# A nanobody against a Percidae ribonuclease A-domain protein

The target is a ribonuclease A-domain-containing protein from Percidae: MKISIFAGVLLISLCQQSSGFFGLFEDADKKFATKYIMASNQCTQVMIDRGFAVVDKHTCKPEKTFVKATVDEARAVCAGRGSGVSKENFKLVECKLDPAHNKPPNCEYTVEEVEKKILVTCDRDKKPTEFQIQE

The starting nanobody, numbered sequentially like the target, is: EVQLVESGGGVVQPGGSLRLSCAASGFYFNFFFMSWVRQAPGKGPEWVSAISGNGGITYYADSVKGRFTISRDNSKNTLYLQMNSLRPEDTALYYCAKDLGDYIGGEAEISSQGTLVTVSS

In silico complex, binder last:
Amino acid sequence: MKISIFAGVLLISLCQQSSGFFGLFEDADKKFATKYIMASNQCTQVMIDRGFAVVDKHTCKPEKTFVKATVDEARAVCAGRGSGVSKENFKLVECKLDPAHNKPPNCEYTVEEVEKKILVTCDRDKKPTEFQIQE
Amino acid sequence: EVQLVESGGGVVQPGGSLRLSCAASGFYFNFFFMSWVRQAPGKGPEWVSAISGNGGITYYADSVKGRFTISRDNSKNTLYLQMNSLRPEDTALYYCAKDLGDYIGGEAEISSQGTLVTVSS
């Protein structure tokens, strides 16, 4: 829990401690899609719109990787045995901070497309929760 | 410093409506998901709704879906919650929250006392 003394600000974790489970919010598929799935190559717009670009007043997030896939395609990696490495390559978009525009509010990102296998973390219901690039 | 100041709470009868507002300052407002969190007396906090920086993505808890509408005006650094068809179980202290990065609906920063909504006959 992060606490700011000034103005009485409190950081609250709503995840495991306050609700016991985050099932009162949207299902895991929608959350995974918002965190990791990109339909376009508009890194700057997506990084800003989804709240990833600005870490604090002084810091832009240096990079984030998205997969150009549907949730169903990511779930297929989970099929049969839970967490695992994909058999096929996926189209990925690596959004990397542009050194020329690397200070808030001017966080801009360059686009690099790659095709690589992914390691998908799956929950008990074989739904994807996280992914990593398989190097 | 992050500052979040809620207003618009009050006492209403079941079936009534209220609109909550949250004035935000001290951060780049349009860069963050914003959320409403509520805490009923004697209970733990409950995530109610969230909205993306440009307003294009919204989330609602099942208990409020169809009755509540989250919105934002980035030109005024203001977050809103329109609450319709209010029920006694909506009685709570409502907090405006700045969502923290990659954990939508899981971790949030609040900065105030909230605004009290009481729904009773």
């Amino acid at each position: 829990m992060k606490i700011s003394i000034f103005a009485g600000v409190l950081l609250i974790s709503l995840c495991q401690q306050s609700s016991g489970f985050f099932g009162l919010f949207e299902d895991a598929d929608k959350k995974f899609a918002t965190k990791y799935i990109m339909a376009s190559n508009q890194c700057t717009q997506v990084m800003i719109d989804r709240g990833f670009a600005v870490v604090d007043k002084h810091t832009c997030k240096p990079e984030k990787t998205f997969v150009k896939a549907t949730v169903d395609e990511a779930r297929a990696v989970c099929a049969g045995r839970g967490s695992g490495v994909s058999k096929e390559n996926f189209k990925l978009v690596e959004c990397k901070l542009d050194p020329a525009h690397n200070k808030p509010p001017n966080c801009e990102y360059t686009v690099e497309e790659v095709e690589k296998k992914i390691l998908v973390t799956c929950d008990r219901d074989k739904k994807p929760t996280e992914f990593q690039i398989q190097e | 410093e992050v500052q979040l100041v809620e207003s618009g709470g009050g006492v209403v009868q079941p079936g009534g409506s209220l609109r909550l507002s949250c004035a935000a300052s001290g951060f780049y407002f349009n860069f963050f998901f914003m959320s409403w969190v509520r805490q009923a007396p004697g209970k733990g906090p409950e995530w109610v709704s969230a909205i993306s920086g440009n307003g294009g993505i919204t989330y609602y808890a099942d208990s409020v879906k169809g009755r509540f509408t989250i919105s934002r005006d980035n030109s005024k650094n203001t977050l809103y919650l329109q609450m319709n068809s209010l029920r006694p179980e909506d009685t709570a202290l409502y907090y405006c929250a700045k969502d923290l990065g990659d954990y939508i609906g899981g971790e949030a920063e609040i900065s105030s006392q909230g605004t009290l909504v009481t729904v009773s006959s």

All structures and mutation effects here are computed predictions, not measurements.

## The CDR2 and CDR3 loops

What happens on mutating glycine 53 to asparagine in the binder's CDR2, where its backbone hydrogen-bonds to that of target Asp49? Predicted affinity decreases, and the starting design remains the incumbent, the best so far. The variant has no reliable pose, but this close approach may leave little room for a side chain.

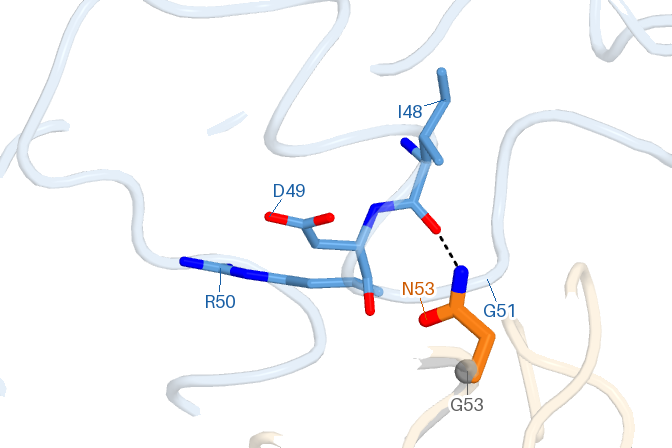
Glycine 53 to asparagine near target Asp49, with the old residue gray, the new one orange and the target blue. Throughout, dashed lines are the polar contacts of just the one model drawn; the description keeps to bonds found in a majority of the models.

How does CDR3 take tyrosine 103 to arginine plus glutamate 107 to histidine? Tyr103 rests against target Lys31, while Glu107 has no steady partner. The pair is computed to be unfavorable. Arginine might repel the lysine, but the pose is uncertain and neither mutation is isolated.

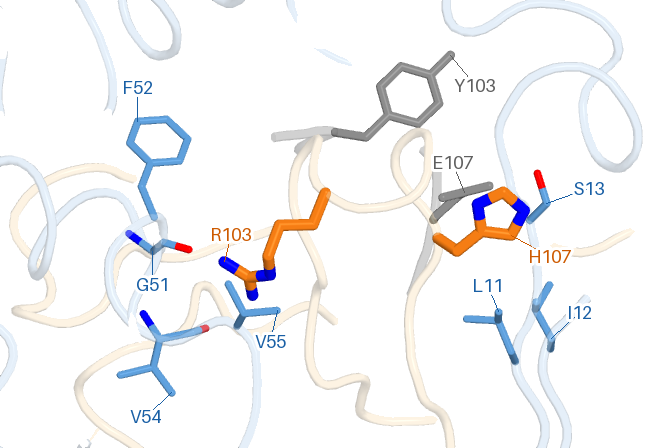
Tyrosine 103 to arginine and glutamate 107 to histidine, overlaid on the earlier pose with target Ile12 and Phe52.

Does it matter if CDR3's contact with target Leu10 is trimmed, isoleucine 110 to valine? Predicted affinity is about the same, so isoleucine stays. In a shifted pose, valine grazes target Ile5, Ala7 and Gly8, and binder Trp47 leaves target Phe25. The Leu10 contact seems dispensable.

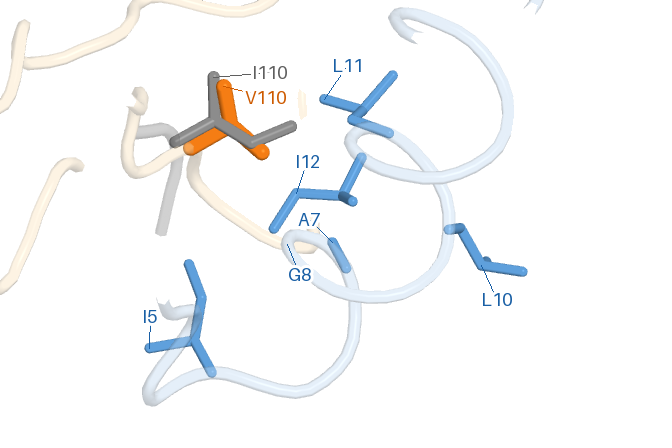
Isoleucine 110 to valine, with target Ile5, Ala7, Gly8 and Leu10.

What about tyrosine 59 to lysine with glycine 105 to isoleucine? Tyr59, just past CDR2, lies against target Lys30 and hydrogen-bonds to Thr34, while CDR3's Gly105 brushes target Phe22 and Phe25. This variant is predicted to bind far more weakly, and no dependable pose emerges. Placing lysine beside lysine or crowding the loop could each contribute.

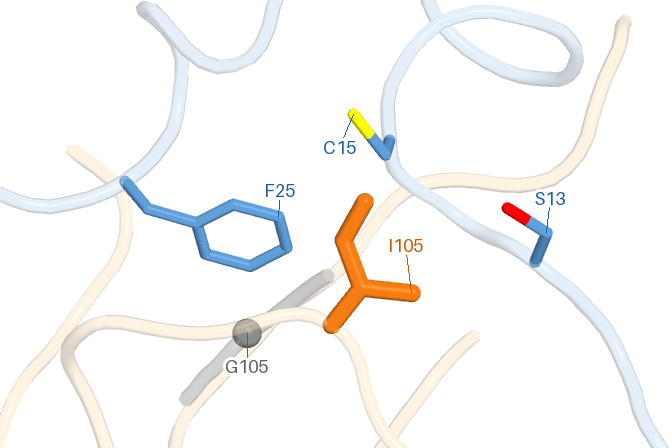
Glycine 105 to isoleucine, overlaid on the earlier pose with target Ser13, Cys15 and Phe25.

Binder Ala108 only skims target Leu10, so what comes of alanine 108 to leucine? The predicted effect is negative. The complex is too uncertain for its contacts to explain why.

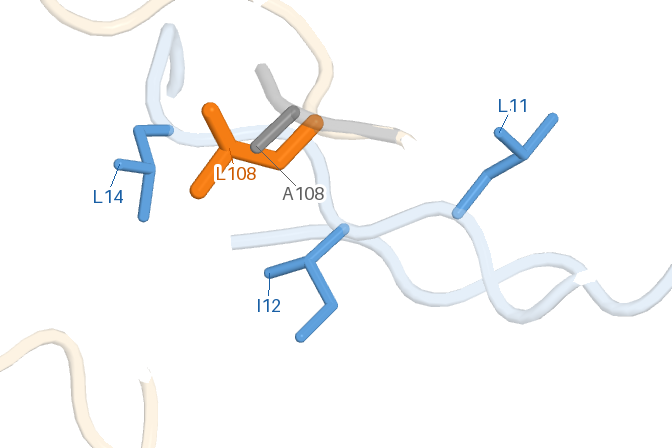
Alanine 108 to leucine, with target Leu11, Ile12 and Leu14.

## The edge of CDR1

What does removing a hydroxyl do, in tyrosine 28 to phenylalanine? The binder's ring sits against target Lys57, Pro104 and Pro105. Predicted affinity hardly moves, and the incumbent stands. Phenylalanine loses Lys57 but keeps both prolines, suggesting that the ring matters more than its hydroxyl.

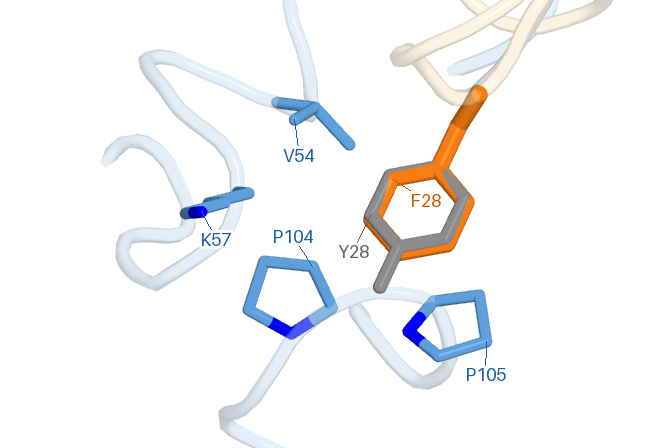
Tyrosine 28 to phenylalanine, with target Lys57, Pro104 and Pro105.

## The loops facing the target's helices

How do tyrosine 103 to threonine and glycine 106 to glutamate fare together in CDR3? Tyr103 leans on target Lys31, and Gly106 just reaches target Ser13. The step is predicted to boost binding and becomes the incumbent. The pose shifts, leaving Thr103 without a steady partner and Glu106 lightly touching target Phe21 and Lys31. Charge attraction to that lysine may help, though neither mutation can be credited alone.

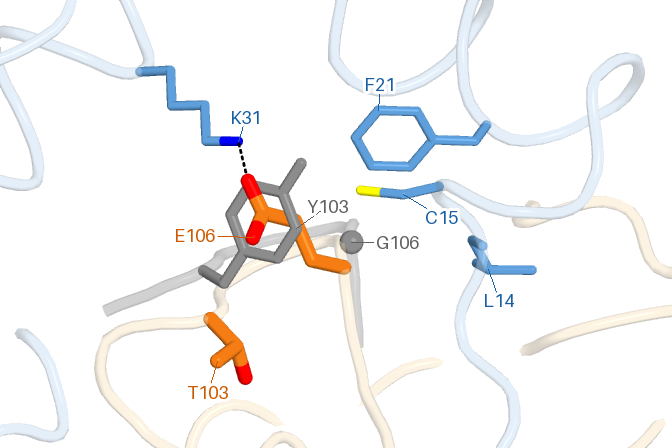
Tyrosine 103 to threonine and glycine 106 to glutamate, with target Phe21 and Lys31.

What if CDR2 gains charges, through asparagine 54 to lysine and isoleucine 57 to glutamate? Asn54 touches and hydrogen-bonds to target Asp49, while Ile57 grazes target Thr34 and Arg50. Predicted affinity decreases. Lys54 forms a salt bridge with Asp49 and Glu106 settles against target Lys31, but Glu57 finds no steady partner. The shifted binder also loses the hydrogen bonds from Thr58 and Tyr59 to target Lys30 and Thr34, which may outweigh the gains.

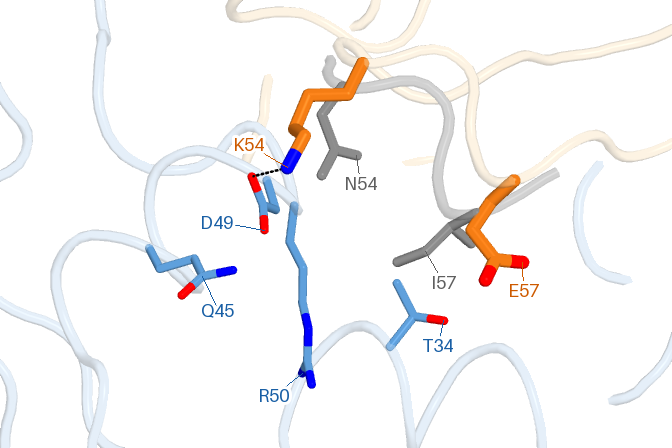
Asparagine 54 to lysine and isoleucine 57 to glutamate, with target Thr34, Asp49 and Arg50.

What follows from leucine 100 to glycine, at a CDR3 position with no steady target contact? Predicted affinity increases greatly, making this the incumbent. Gly100 itself only brushes target Gly51, but binder Ser52 and the Gly53 backbone gain hydrogen bonds to target Asp49. Shedding bulk or freeing the backbone may let the neighboring loops seat better.

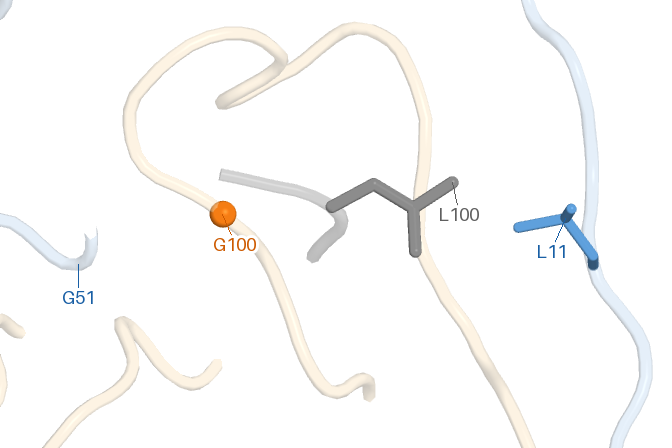
Leucine 100 to glycine, with target Leu11 and Gly51.

Where does tyrosine 59 to threonine with glutamate 107 to arginine lead? Binder Tyr59 now contacts target Leu24, Phe25 and Lys30 and hydrogen-bonds to Thr34, while Glu107 still lacks a steady partner. The combination is predicted to diminish binding. Thr59 keeps Phe25 and bonds to the Leu24 backbone but loses Lys30 and Thr34, and Arg107 skims target Ile12. Binder Trp47 gains target Gly23, while Asp102 loses a backbone hydrogen bond to target Lys35. Tyrosine's reach may matter, though both of its replacements come with a second mutation.

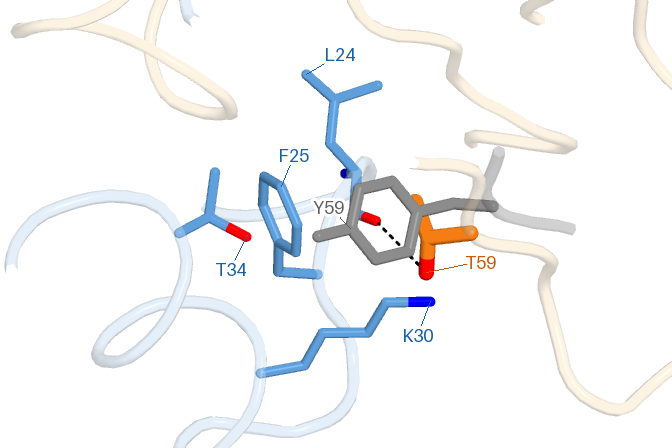
Tyrosine 59 to threonine, with target Leu24, Phe25, Lys30 and Thr34.

## The middle of CDR1

What is the effect of phenylalanine 31 to proline, where the binder's ring nestles among target Ile48, Ala53, Val54 and Pro105? It is computed to be strongly unfavorable, with no trustworthy pose. Proline probably cannot cover this hydrophobic patch and may also distort the loop.

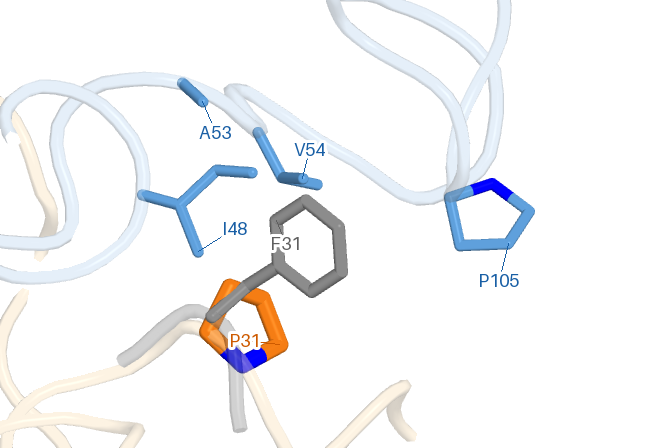
Phenylalanine 31 to proline, with target Ile48, Ala53, Val54 and Pro105.

## CDR2 and its base

Binder Ser52 touches and hydrogen-bonds to target Asp49, so how does serine 52 to aspartate fare? The variant is predicted to bind more tightly and takes over as incumbent. Asp52 barely reaches Asp49. Binder Asn54 now bonds to that residue through its side chain instead of its backbone, and Gly53 gives up its recently added bond. These contacts do not clearly explain the gain, since neighboring acids would ordinarily repel.

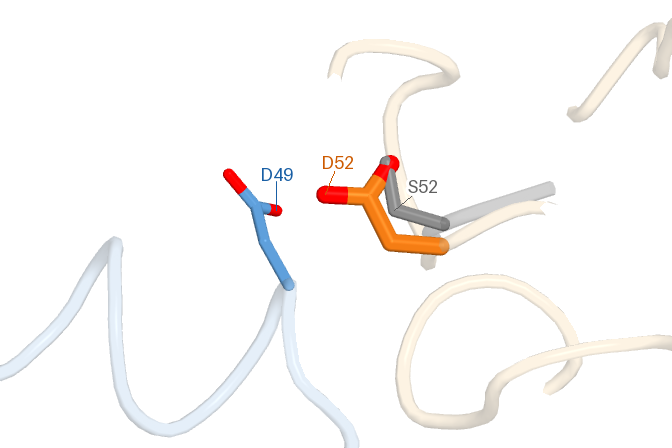
Serine 52 to aspartate beside target Asp49.

What does alanine 50 to isoleucine do at the base of CDR2, where the methyl group grazes target Leu24? Predicted affinity decreases. Isoleucine presses against Leu24, and binder Trp47 and Ile104 pick up target Phe21 and Lys35. However, the pose shifts and binder Gly101 loses its backbone hydrogen bond with target Gly51, possibly the greater cost.

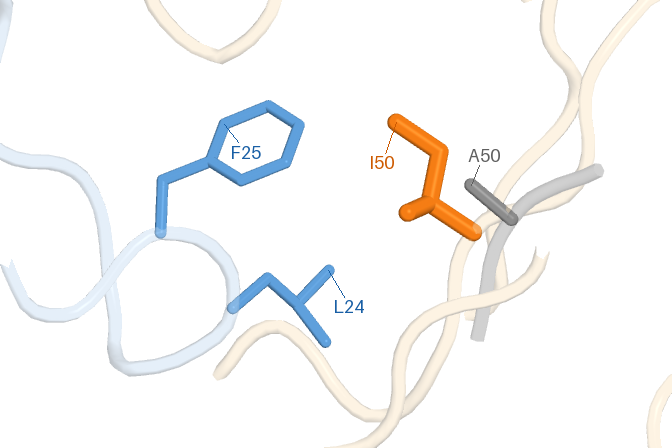
Alanine 50 to isoleucine, with target Leu24 and Phe25.

How about glycine 53 to proline, where the binder's backbone still pairs with that of target Asp49? The predicted effect is negative. Proline touches Asp49 but has no amide hydrogen to donate. The binder shifts, gaining contacts with target Ala7, Leu14 and Lys57 while its Phe31, Phe33 and Asn54 each lose some packing. Taken with the asparagine result, this suggests that the turn suits glycine's small size and flexibility.

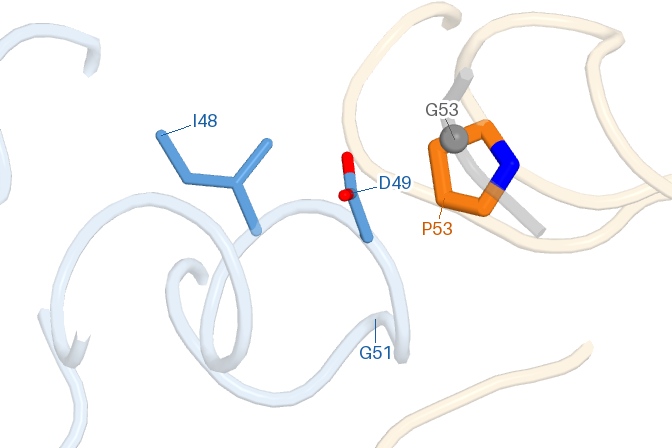
Glycine 53 to proline, with target Ile48, Asp49 and Gly51.

And alanine 50 to serine, adding a hydroxyl at the binder's light contact with target Leu24? This mutation is predicted to diminish binding. Serine still grazes Leu24, and binder Trp47 and Ile104 gain target Gly23 and Lys35. As with isoleucine, the pose moves and Gly101 loses its bond to target Gly51, so alanine may best preserve that alignment.

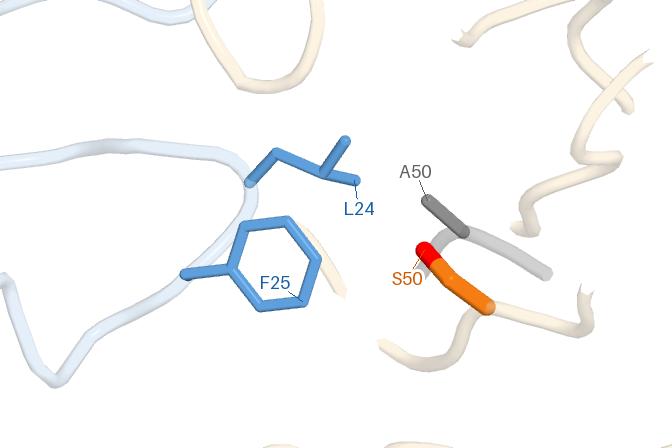
Alanine 50 to serine, with target Leu24 and Phe25.

## Side chains of CDR1 and CDR3

How does the binder respond to phenylalanine 32 to tyrosine, at a CDR1 ring resting on target Val54? It is predicted to bind more weakly. Tyrosine only brushes target Gly51 and Val54, perhaps because its hydroxyl fits poorly against this nonpolar surface.

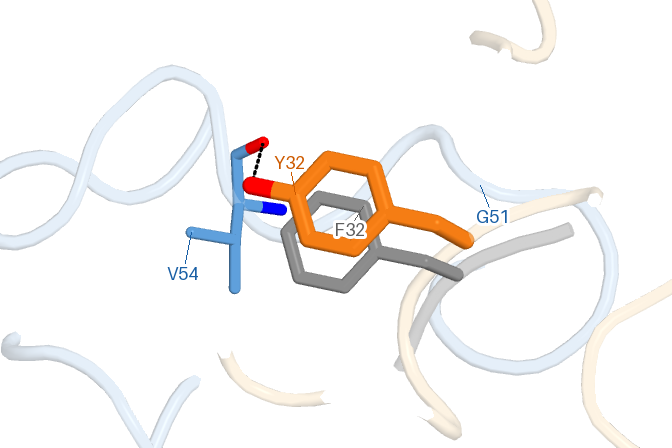
Phenylalanine 32 to tyrosine, with target Gly51 and Val54.

CDR3's Glu107 now lies against target Phe6, so what comes of glutamate 107 to tyrosine? The step is computed to be unfavorable. The pose shifts, and tyrosine leaves Phe6 for glancing contacts with target Ile12 and Ser13. Every variant replacing this glutamate fares worse, hinting that it suits the site, though only this one isolates the change.

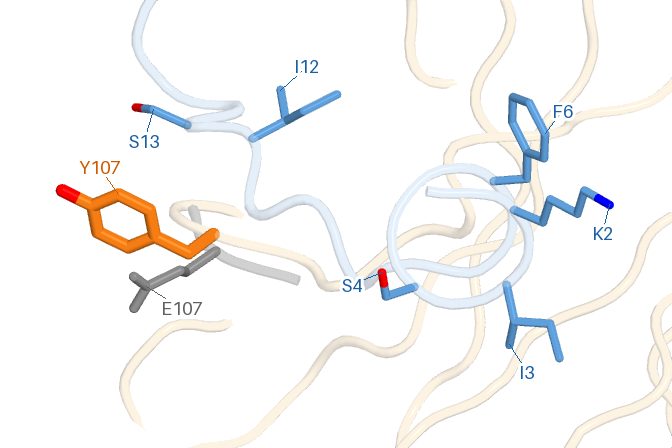
Glutamate 107 to tyrosine, with target Phe6, Ile12 and Ser13.

## The whole interface

The best design carries serine 52 to aspartate, leucine 100 to glycine, tyrosine 103 to threonine and glycine 106 to glutamate. Its interface is confidently modelled, and it is predicted to bind far more tightly than the start.

Its sequence is: EVQLVESGGGVVQPGGSLRLSCAASGFYFNFFFMSWVRQAPGKGPEWVSAIDGNGGITYYADSVKGRFTISRDNSKNTLYLQMNSLRPEDTALYYCAKDGGDTIGEEAEISSQGTLVTVSS

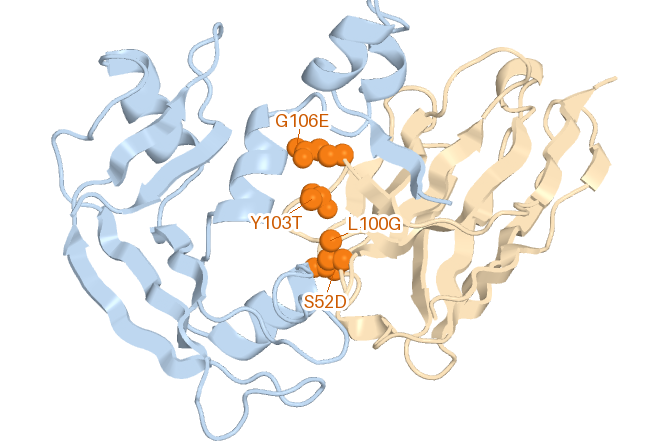
The final complex, with the target pale blue, the binder pale orange and side chains that differ from the start as orange spheres.

The predictions favor aromatic binder residues on the target's nonpolar surfaces: Phe31 on the patch around Ile48, Phe32 on Val54, and either tyrosine or phenylalanine at 28 on Pro104 and Pro105. Binder Tyr59 combines packing on target Phe25 and Lys30 with a hydrogen bond to Thr34.

They also favor small residues around the backbone pairings with target Asp49 to Gly51, namely binder Ala50, Gly53 and Gly100, alongside polar Asp52 and Asn54. In the best model, CDR3 acids meet target lysines, with Asp102 bridging to Lys61 and Lys64, and Glu106 to Lys31.

The predictions argue against proline at binder positions 31 and 53, an added hydroxyl at 32 or 50, and extra bulk at 50 or 108. Every variant adding lysine or arginine also loses predicted affinity, though always with a second mutation. On this target, new contacts seem a poor trade when they displace the backbone hydrogen bond at Gly101 or the bonds from Thr58 and Tyr59.